# Side-chain changes in a minibinder against a Thioalkalivibrio aspartic protease

The surface covered by the binder is largely β-strand and adjoining loops, where exposed aromatic and aliphatic side chains lie among several arginines. It belongs to a TIGR02281 family clan AA aspartic protease from Thioalkalivibrio. The 77-residue minibinder lays its first helix across this surface, with additional contacts from its second. All structures and binding outcomes here are computational predictions, not measurements.

Target sequence: MCLGFLQVAPLSAGEITVHAVFDGQAVISVDGERAVVAEGESGPGGVRVLQAGGGRVQVEFAGETRWLDRGAGASRGGVTGGAGGAAGKAVGPGVTVYTDSRGVHSLTVGVNGRAITMEVDREAESVMLRERDAERAGVDADAGNTVHLRTERGRVNARRVTLDEVRVGGIRRSGVSAVIVPDDHIHRARLGRTFLDRVEVEPSGDALILR

Starting binder: DDDEDDEDAFDQLEAMQYAINAYARKIKKFMKENKGSGGNSKATKKKLKKMLRQYESMERQFGEAMEKYDEKQKRNQ

Predicted starting complex, target first:
Amino acid sequence: MCLGFLQVAPLSAGEITVHAVFDGQAVISVDGERAVVAEGESGPGGVRVLQAGGGRVQVEFAGETRWLDRGAGASRGGVTGGAGGAAGKAVGPGVTVYTDSRGVHSLTVGVNGRAITMEVDREAESVMLRERDAERAGVDADAGNTVHLRTERGRVNARRVTLDEVRVGGIRRSGVSAVIVPDDHIHRARLGRTFLDRVEVEPSGDALILR
Amino acid sequence: DDDEDDEDAFDQLEAMQYAINAYARKIKKFMKENKGSGGNSKATKKKLKKMLRQYESMERQFGEAMEKYDEKQKRNQ
């Protein structure tokens, strides 16, 4: 055929990425717009999910049907072709964090390449890890300095450390100060201002958008 | 054991957490829209039960993925 591999990405029918597959649900993105789509429903770009499960999703788009594996289409959330985000800072669409069933903004955060479940805490001065979180992340608490903190949950003796990298979706920040607290001090690690002050945080209804 | 596998596993966990929260929001919206009229109907209660079972299944699947991820991280130590 002719030069069909032109660099006109928007005309090539958009890139579909499968980020996660549950039984009956899939997380997909089309040209960087991410959504959770149930079987029988349509998501971004009019992509319809026909079946979802077993790590695969069957989609219908532009009259065509195909199976996609999780991870097909490579990078997640990073499609920045001519369809870039409309946010005020003109960066990608950002990371949307909804509240969980308890009404808190829980999310999966990368700490030195390890996944730690945290809650966004705009009132916390620092990222806070439990001792068990630090162990999972390979963070040596003994290398840190002892500090005495006052938090909403009371006084606590903690270890201040520097995390090599903290990742939220496509947002990565290096050299993030954090405190390691006893396992019983908090129910879950907290994503506090030592990270949040280095990103844009925009409330949107009951969600937060991090950029 | 290479960086791409670790990135893929992290991306999955992040997306699963995102979806669980989004589904909780979907349930809240359904409850709000059906609070007044028809909220006590048998069909509405049945649909809510189905949504709650799906939410619970998603949390279980996330927990399993997290455990698998943790086991991989221990082996890489």
């Amino acid at each position: 055929m002719c030069l069909g591999f032109l660099q006109v990405a928007p005309l090539s029918a958009g890139e579909i990425t499968v980020h996660a597959v549950f039984d009956g649900q899939a997380v997909i993105s089309v040209d960087g717009e991410r959504a959770v789509v149930a079987e029988g429903e349509s998501g971004p770009g009019g992509v319809r999910v026909l079946q979802a499960g077993g790590g695969r999703v069957q989609v219908e788009f532009a009259g065509e049907t195909r199976w996609l594996d999780r991870g097909a289409g490579a990078s997640r959330g990073g499609v920045t072709g001519g369809a870039g985000g409309a946010a005020g800072k003109a960066v990608g669409p950002g990371v949307t964090v909804y509240t969980d069933s308890r009404g808190v903004h829980s999310l999966t955060v990368g700490v030195n390449g390890r996944a730690i479940t945290m809650e966004v805490d705009r009132e916390a001065e620092s990222v806070m890890l439990r001792e068990r979180d630090a162990e999972r992340a390979g963070v040596d608490a003994d290398a840190g300095n002892t500090v005495h903190l006052r938090t909403e949950r009371g006084r606590v003796n903690a270890r201040r450390v520097t995390l090599d990298e903290v990742r939220v979706g496509g947002i990565r920040r290096s050299g993030v100060s954090a405190v390691i607290v006893p396992d019983d001090h908090i129910h879950r690690a907290r994503l506090g201002r030592t990270f949040l002050d280095r990103v844009e945080v925009e409330p949107s209804g009951d969600a937060l958008i991090l950029r | 054991d290479d960086d791409e596998d670790d990135e893929d596993a992290f991306d999955q966990l992040e997306a699963m957490q995102y979806a669980i929260n989004a589904y909780a929001r979907k349930i809240k919206k359904f409850m709000k829209e059906n609070k007044g009229s028809g909220g006590n109907s048998k069909a509405t209660k049945k649909k809510l039960k189905k949504m709650l079972r799906q939410y619970e299944s998603m949390e279980r699947q996330f927990g399993e993925a997290m455990e698998k991820y943790d086991e991989k991280q221990k082996r890489n130590q």

Each variant is made from, and compared with, the best design so far, called the incumbent.

## 1. K74E

Binder K74, in helix 2, has no stable contact with the target. The K74E variant is predicted to be neither a stronger nor a weaker binder, and the starting design remains the incumbent. The glutamate forms a salt bridge with target R114, while binder F10 loses contact with target A115. An exposed ion pair may gain little over leaving both charges in water.

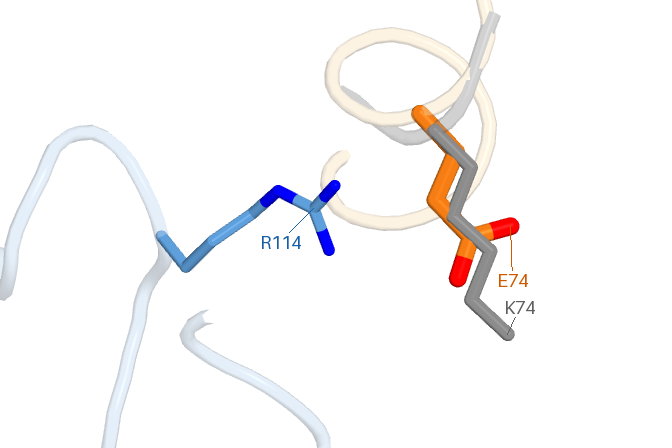
K74E beside target R114, with the old binder overlaid on the new pose; in all close-ups the old side chain is gray, the new one orange and target residues blue. Only one of the repeated predictions is pictured each time, with dashes for its possible hydrogen bonds; the text goes by what most predictions agree on, which may be fewer bonds.

## 2. F10V and Y69Q

Binder F10, in helix 1, rests against target T108, V109, G110, A115 and R167. Binder Y69, in helix 2, lies along target R114 and A115 and hydrogen-bonds to the G113 backbone. With both mutations, the predicted grip is far worse, and the pair is discarded. V10 makes no lasting contact, Q69 hydrogen-bonds to target R167, and the pose shifts. Removing two rings probably leaves this patch poorly filled, though their contributions cannot be separated here.

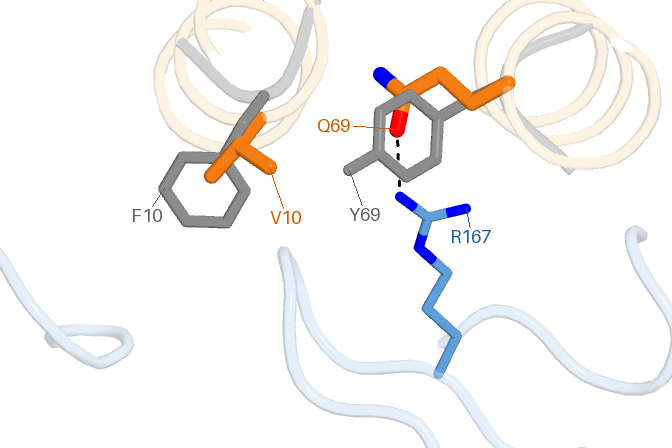
F10V and Y69Q with target R167, the old binder overlaid on the new pose.

## 3. Y18F

Binder Y18, midway along helix 1, sits against target V27, R34, V36 and Y98. Computed binding of the Y18F variant is on par with the incumbent's, so tyrosine stays. Phenylalanine keeps these contacts and adds target A35, suggesting that the hydroxyl contributes little.

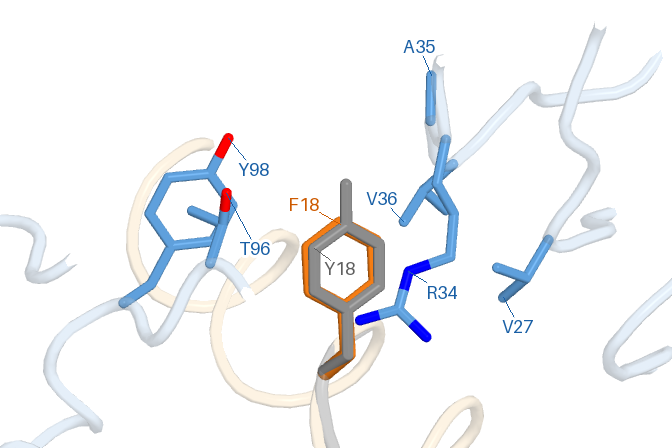
Y18F among target V27, R34, A35, V36, T96 and Y98.

## 4. D8L

Binder D8, early in helix 1, only grazes target R70 and G71. D8L is expected to leave binding as is, and is not adopted. Leucine reaches these residues just as faintly, so it probably buries too little surface to help.

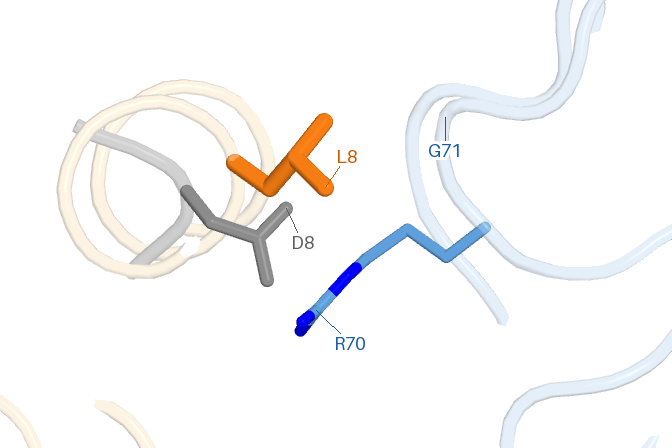
D8L near target R70 and G71.

## 5. Y18P

Proline replaces binder Y18, whose ring spans target V27, R34, V36 and Y98. Relative to the incumbent, Y18P greatly weakens the modelled association and is rejected. P18 has no persistent contact, and binder E14 loses its salt bridge to target R34. Proline removes the ring that phenylalanine preserved and lacks the amide hydrogen a helix needs; both changes may contribute.

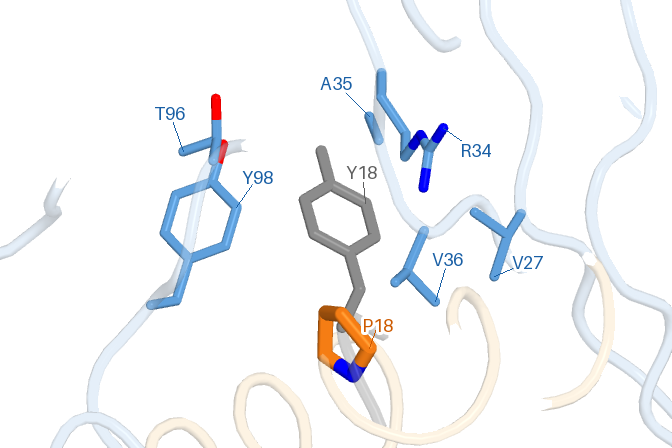
Y18P facing target V27, R34, V36 and Y98.

## 6. A15G

Binder A15, in helix 1, fits against target H19 and V27. Judged against the incumbent, the A15G variant's predicted hold is much looser, and alanine is retained. Glycine only brushes target A20 and V27. The methyl group likely fills a small space, and glycine's flexibility may also destabilize the helix.

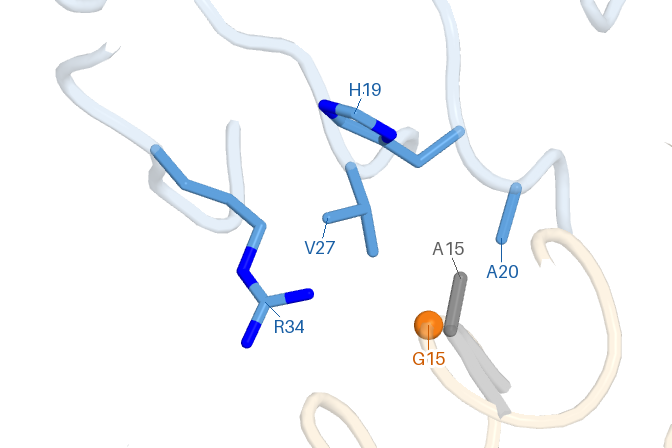
A15G near target H19, A20, V27 and R34.

## 7. D70N

Binder D70, in helix 2, forms a salt bridge with target R136. The D70N variant is predicted to be the stronger binder and becomes the incumbent. Asparagine gives up the salt bridge, settles against target R114 and A115, and hydrogen-bonds to the A115 backbone. Binder K74 and Q77 also gain contacts with target R114 and N112, respectively. A neutral amide can donate hydrogen bonds and is easier to bury than a carboxylate, which may let the end of helix 2 sit closer.

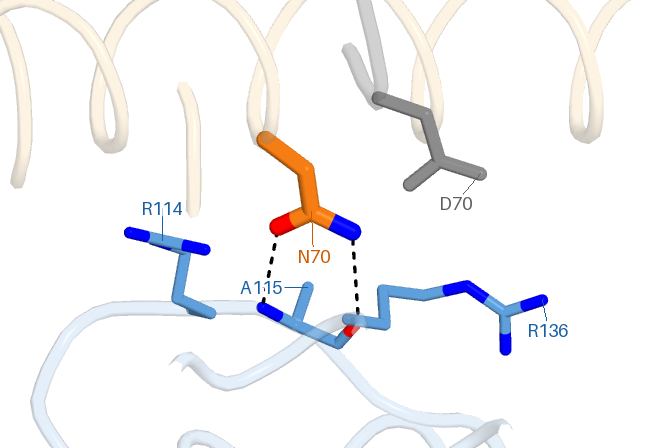
D70N with target R114, A115 and R136.

## 8. Q61E

Binder Q61, in helix 2, touches target F22 and D23 and hydrogen-bonds to the D23 backbone. With Q61E, the modelled grip is about the same, so glutamine is kept. Glutamate preserves the F22 contact and the hydrogen bond, which may explain why the added charge is tolerated.

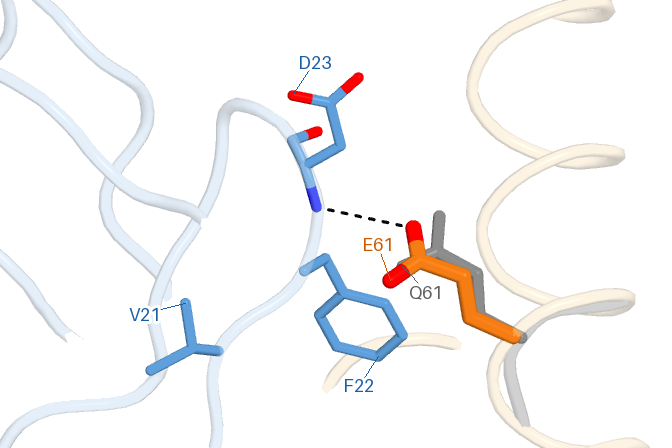
Q61E beside target V21, F22 and D23.

## 9. F10Y

In the incumbent, binder F10 covers target T108, V109, G110 and R167. For the F10Y variant, computed binding is weaker, and the incumbent stands. Tyrosine hydrogen-bonds to the backbone of target T108, R167 and G169 but no longer lies against V109 and G110. Satisfying the hydroxyl seems to draw the ring from its seat, at a cost the hydrogen bonds do not repay.

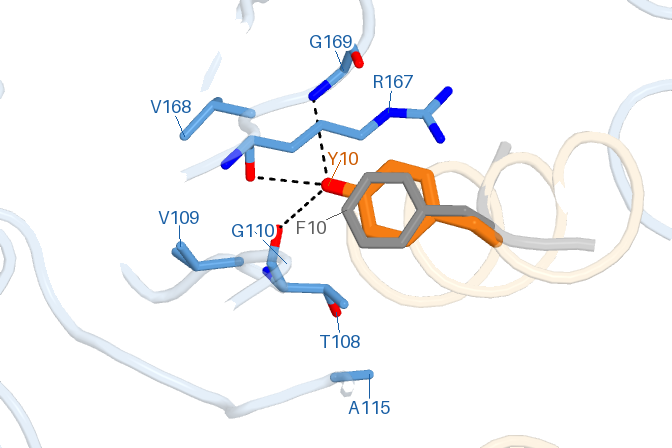
F10Y among target T108, V109, G110, R167 and G169.

## 10. F10D

Aspartate replaces the binder's F10 ring, which rests on target T108 to G110 and R167. F10D is expected to weaken binding sharply and is set aside. D10 forms salt bridges with target R167 and R172, but the pose shifts, and binder E7 and D11 lose theirs to these arginines. The new charge apparently just takes over existing partners while the nonpolar contact is forfeited.

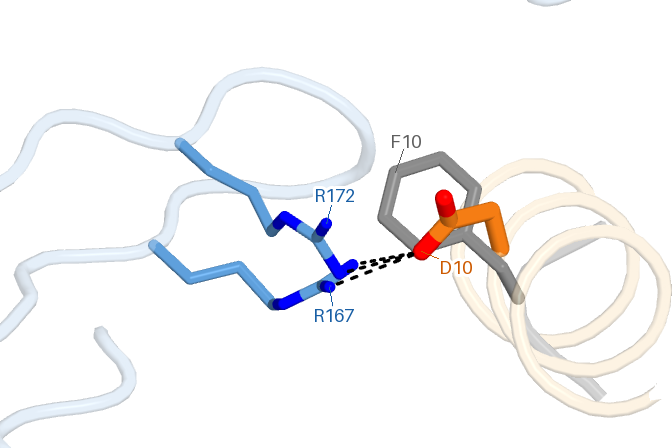
F10D with target R167 and R172, the old binder overlaid on the new pose.

## 11. Y69R

Binder Y69 lies over target R114 and A115 and hydrogen-bonds to the G113 backbone. Relative to the incumbent, Y69R strongly weakens the predicted association and is not carried forward. Arginine makes only a glancing contact with target G113. Loss of the ring's packing and hydrogen bond is the likely cause, perhaps compounded by positive charge near target R114.

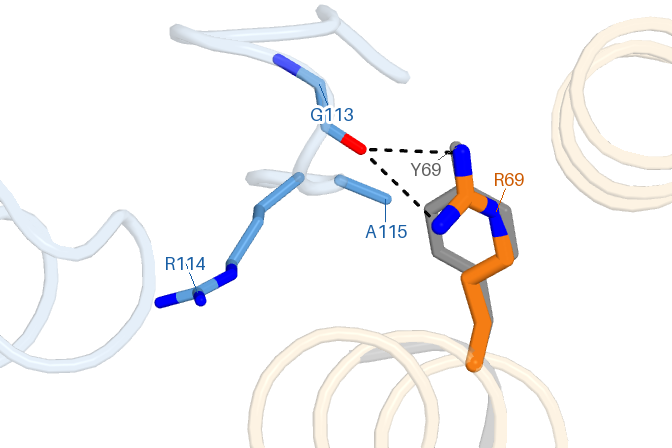
Y69R near target G113, R114 and A115.

## 12. N21Y and A24H

Binder N21, in helix 1, hydrogen-bonds to the backbone of target Y98 and S106 and touches Y98, T99 and D100. A turn later, binder A24 meets target S101. The double variant's modelled hold is looser than the incumbent's, and neither mutation is kept. Y21 contacts the same region without the backbone hydrogen bonds, while H24 still touches target S101. The missing bonds are a plausible cause, although the histidine could share responsibility.

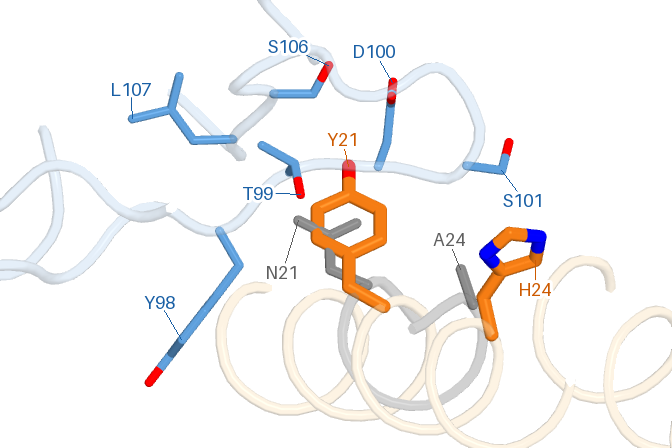
N21Y and A24H along target Y98, T99, D100, S101 and S106.

## 13. F10Q and R25V

Binder F10 occupies the patch around target V109, and binder R25, late in helix 1, leans on target Y98. The variant with F10Q and R25V is predicted to be by far the weaker binder and is dropped. Neither new residue holds a contact, the pose shifts, and the salt bridges from binder E7 and D11 break. The resemblance to F10D points to the missing ring, but R25V is not tested alone.

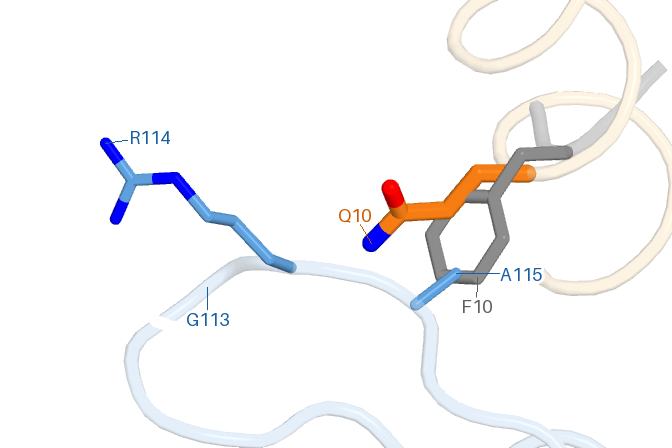
F10Q with target G113, R114 and A115, the old binder overlaid on the new pose.

## 14. E14Q and R25F

In helix 1, binder E14 forms a salt bridge with target R34, and binder R25 contacts target Y98. With E14Q and R25F, the computed grip is worse, leaving the incumbent in place. Q14 trades the salt bridge for a hydrogen bond to the target G169 backbone, and F25 finds no stable partner. Either lost interaction could account for the decline.

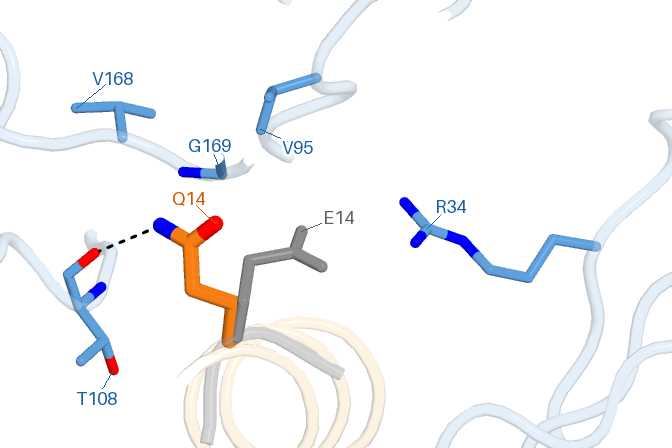
E14Q among target R34, V95, T108, V168 and G169.

## 15. Q17K and A22L

Also in helix 1, binder Q17 lies against target S106 and L107, while binder A22 scarcely reaches target V36. Predicted binding of the variant with Q17K and A22L is stronger, making it the incumbent. K17 keeps the old contacts and adds a hydrogen bond to target S106, despite the nearby positive charge of target R188. L22 reaches target Y98, and binder L13 gains a backbone hydrogen bond to target T108. Added nonpolar contact and hydrogen bonding may both help; neither mutation can be credited alone.

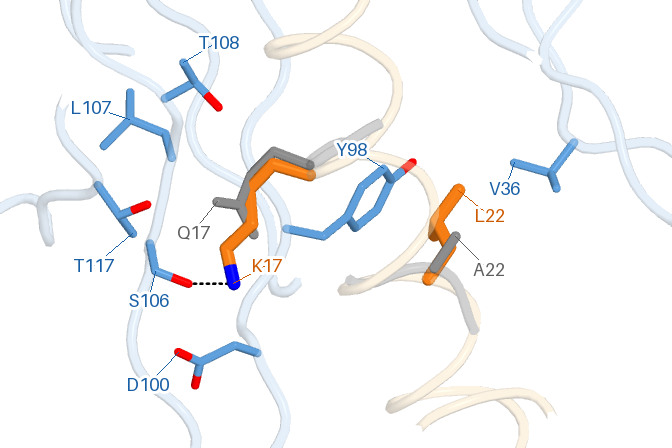
Q17K and A22L with target V36, Y98, S106, L107 and T108.

## 16. A24N

Binder A24 sits against target S101. A24N is expected to leave binding essentially unchanged, so alanine remains. Asparagine keeps that contact and adds a hydrogen bond to the target D100 backbone, which may merely replace one to water.

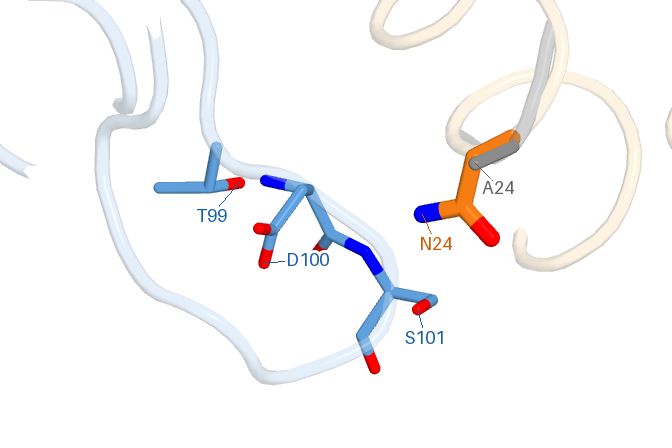
A24N beside target T99, D100 and S101.

## 17. Y69Q

Glutamine replaces binder Y69, which contacts target R114 and A115 and bonds to the G113 backbone. Relative to the incumbent, Y69Q weakens the computed association and is rejected. Q69 only skims target G113, and binder F10 moves from target T108 and V109 toward G113, R114 and A115. Since arginine also fares poorly here, the tyrosine probably supplies packing that flexible polar side chains cannot, and may help position F10.

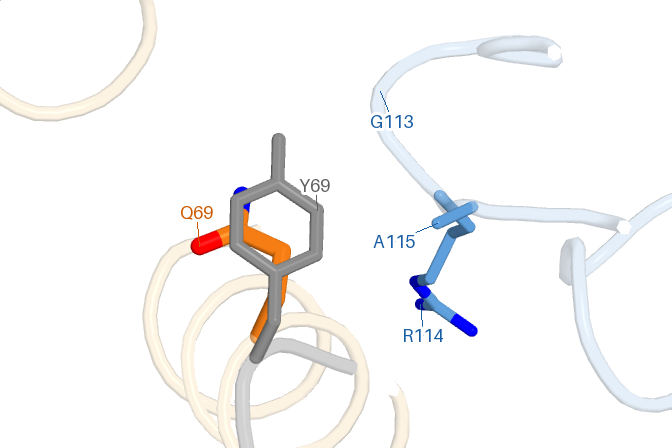
Y69Q near target G113, R114 and A115.

## The final design

The best design is variant 15, which carries Q17K, A22L and D70N. It is predicted to bind far better than the starting design, with a confidently modelled interface.

Final binder: DDDEDDEDAFDQLEAMKYAINLYARKIKKFMKENKGSGGNSKATKKKLKKMLRQYESMERQFGEAMEKYNEKQKRNQ

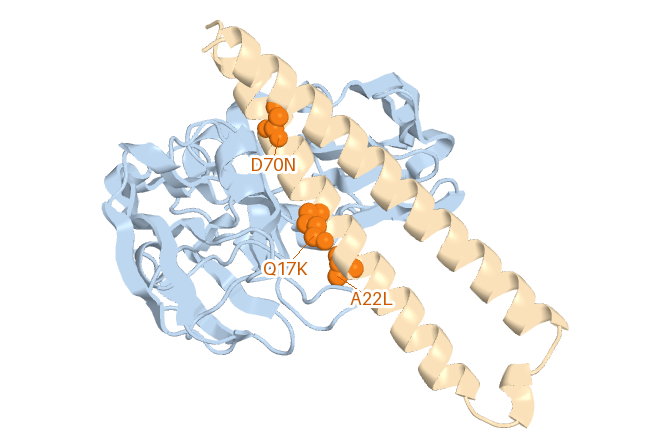
The final complex, with the target pale blue, the binder pale orange and side chains that differ from the start as orange spheres.

## What the target wants from a binder

The predictions favor an interface carried by binder positions 10, 15, 18 and 69: phenylalanine at 10 against target T108 to G110, alanine at 15 against target H19 and V27, tyrosine or phenylalanine at 18 between target V27 and Y98, and tyrosine at 69 along target G113 to A115. They prefer asparagine to aspartate at binder position 70, and favor K17 and L22 as a pair. Keeping binder E14, N21 and R25 is prudent, although each is changed only alongside another mutation.

The predictions argue against removing the aromatic rings, adding a hydroxyl at position 10, or putting glycine at 15 or proline at 18. The single substitutions at binder positions 8, 24, 61 and 74 make little difference. On this surface, a new salt bridge or hydrogen bond does not by itself improve predicted binding, and none tried makes up for lost aromatic packing.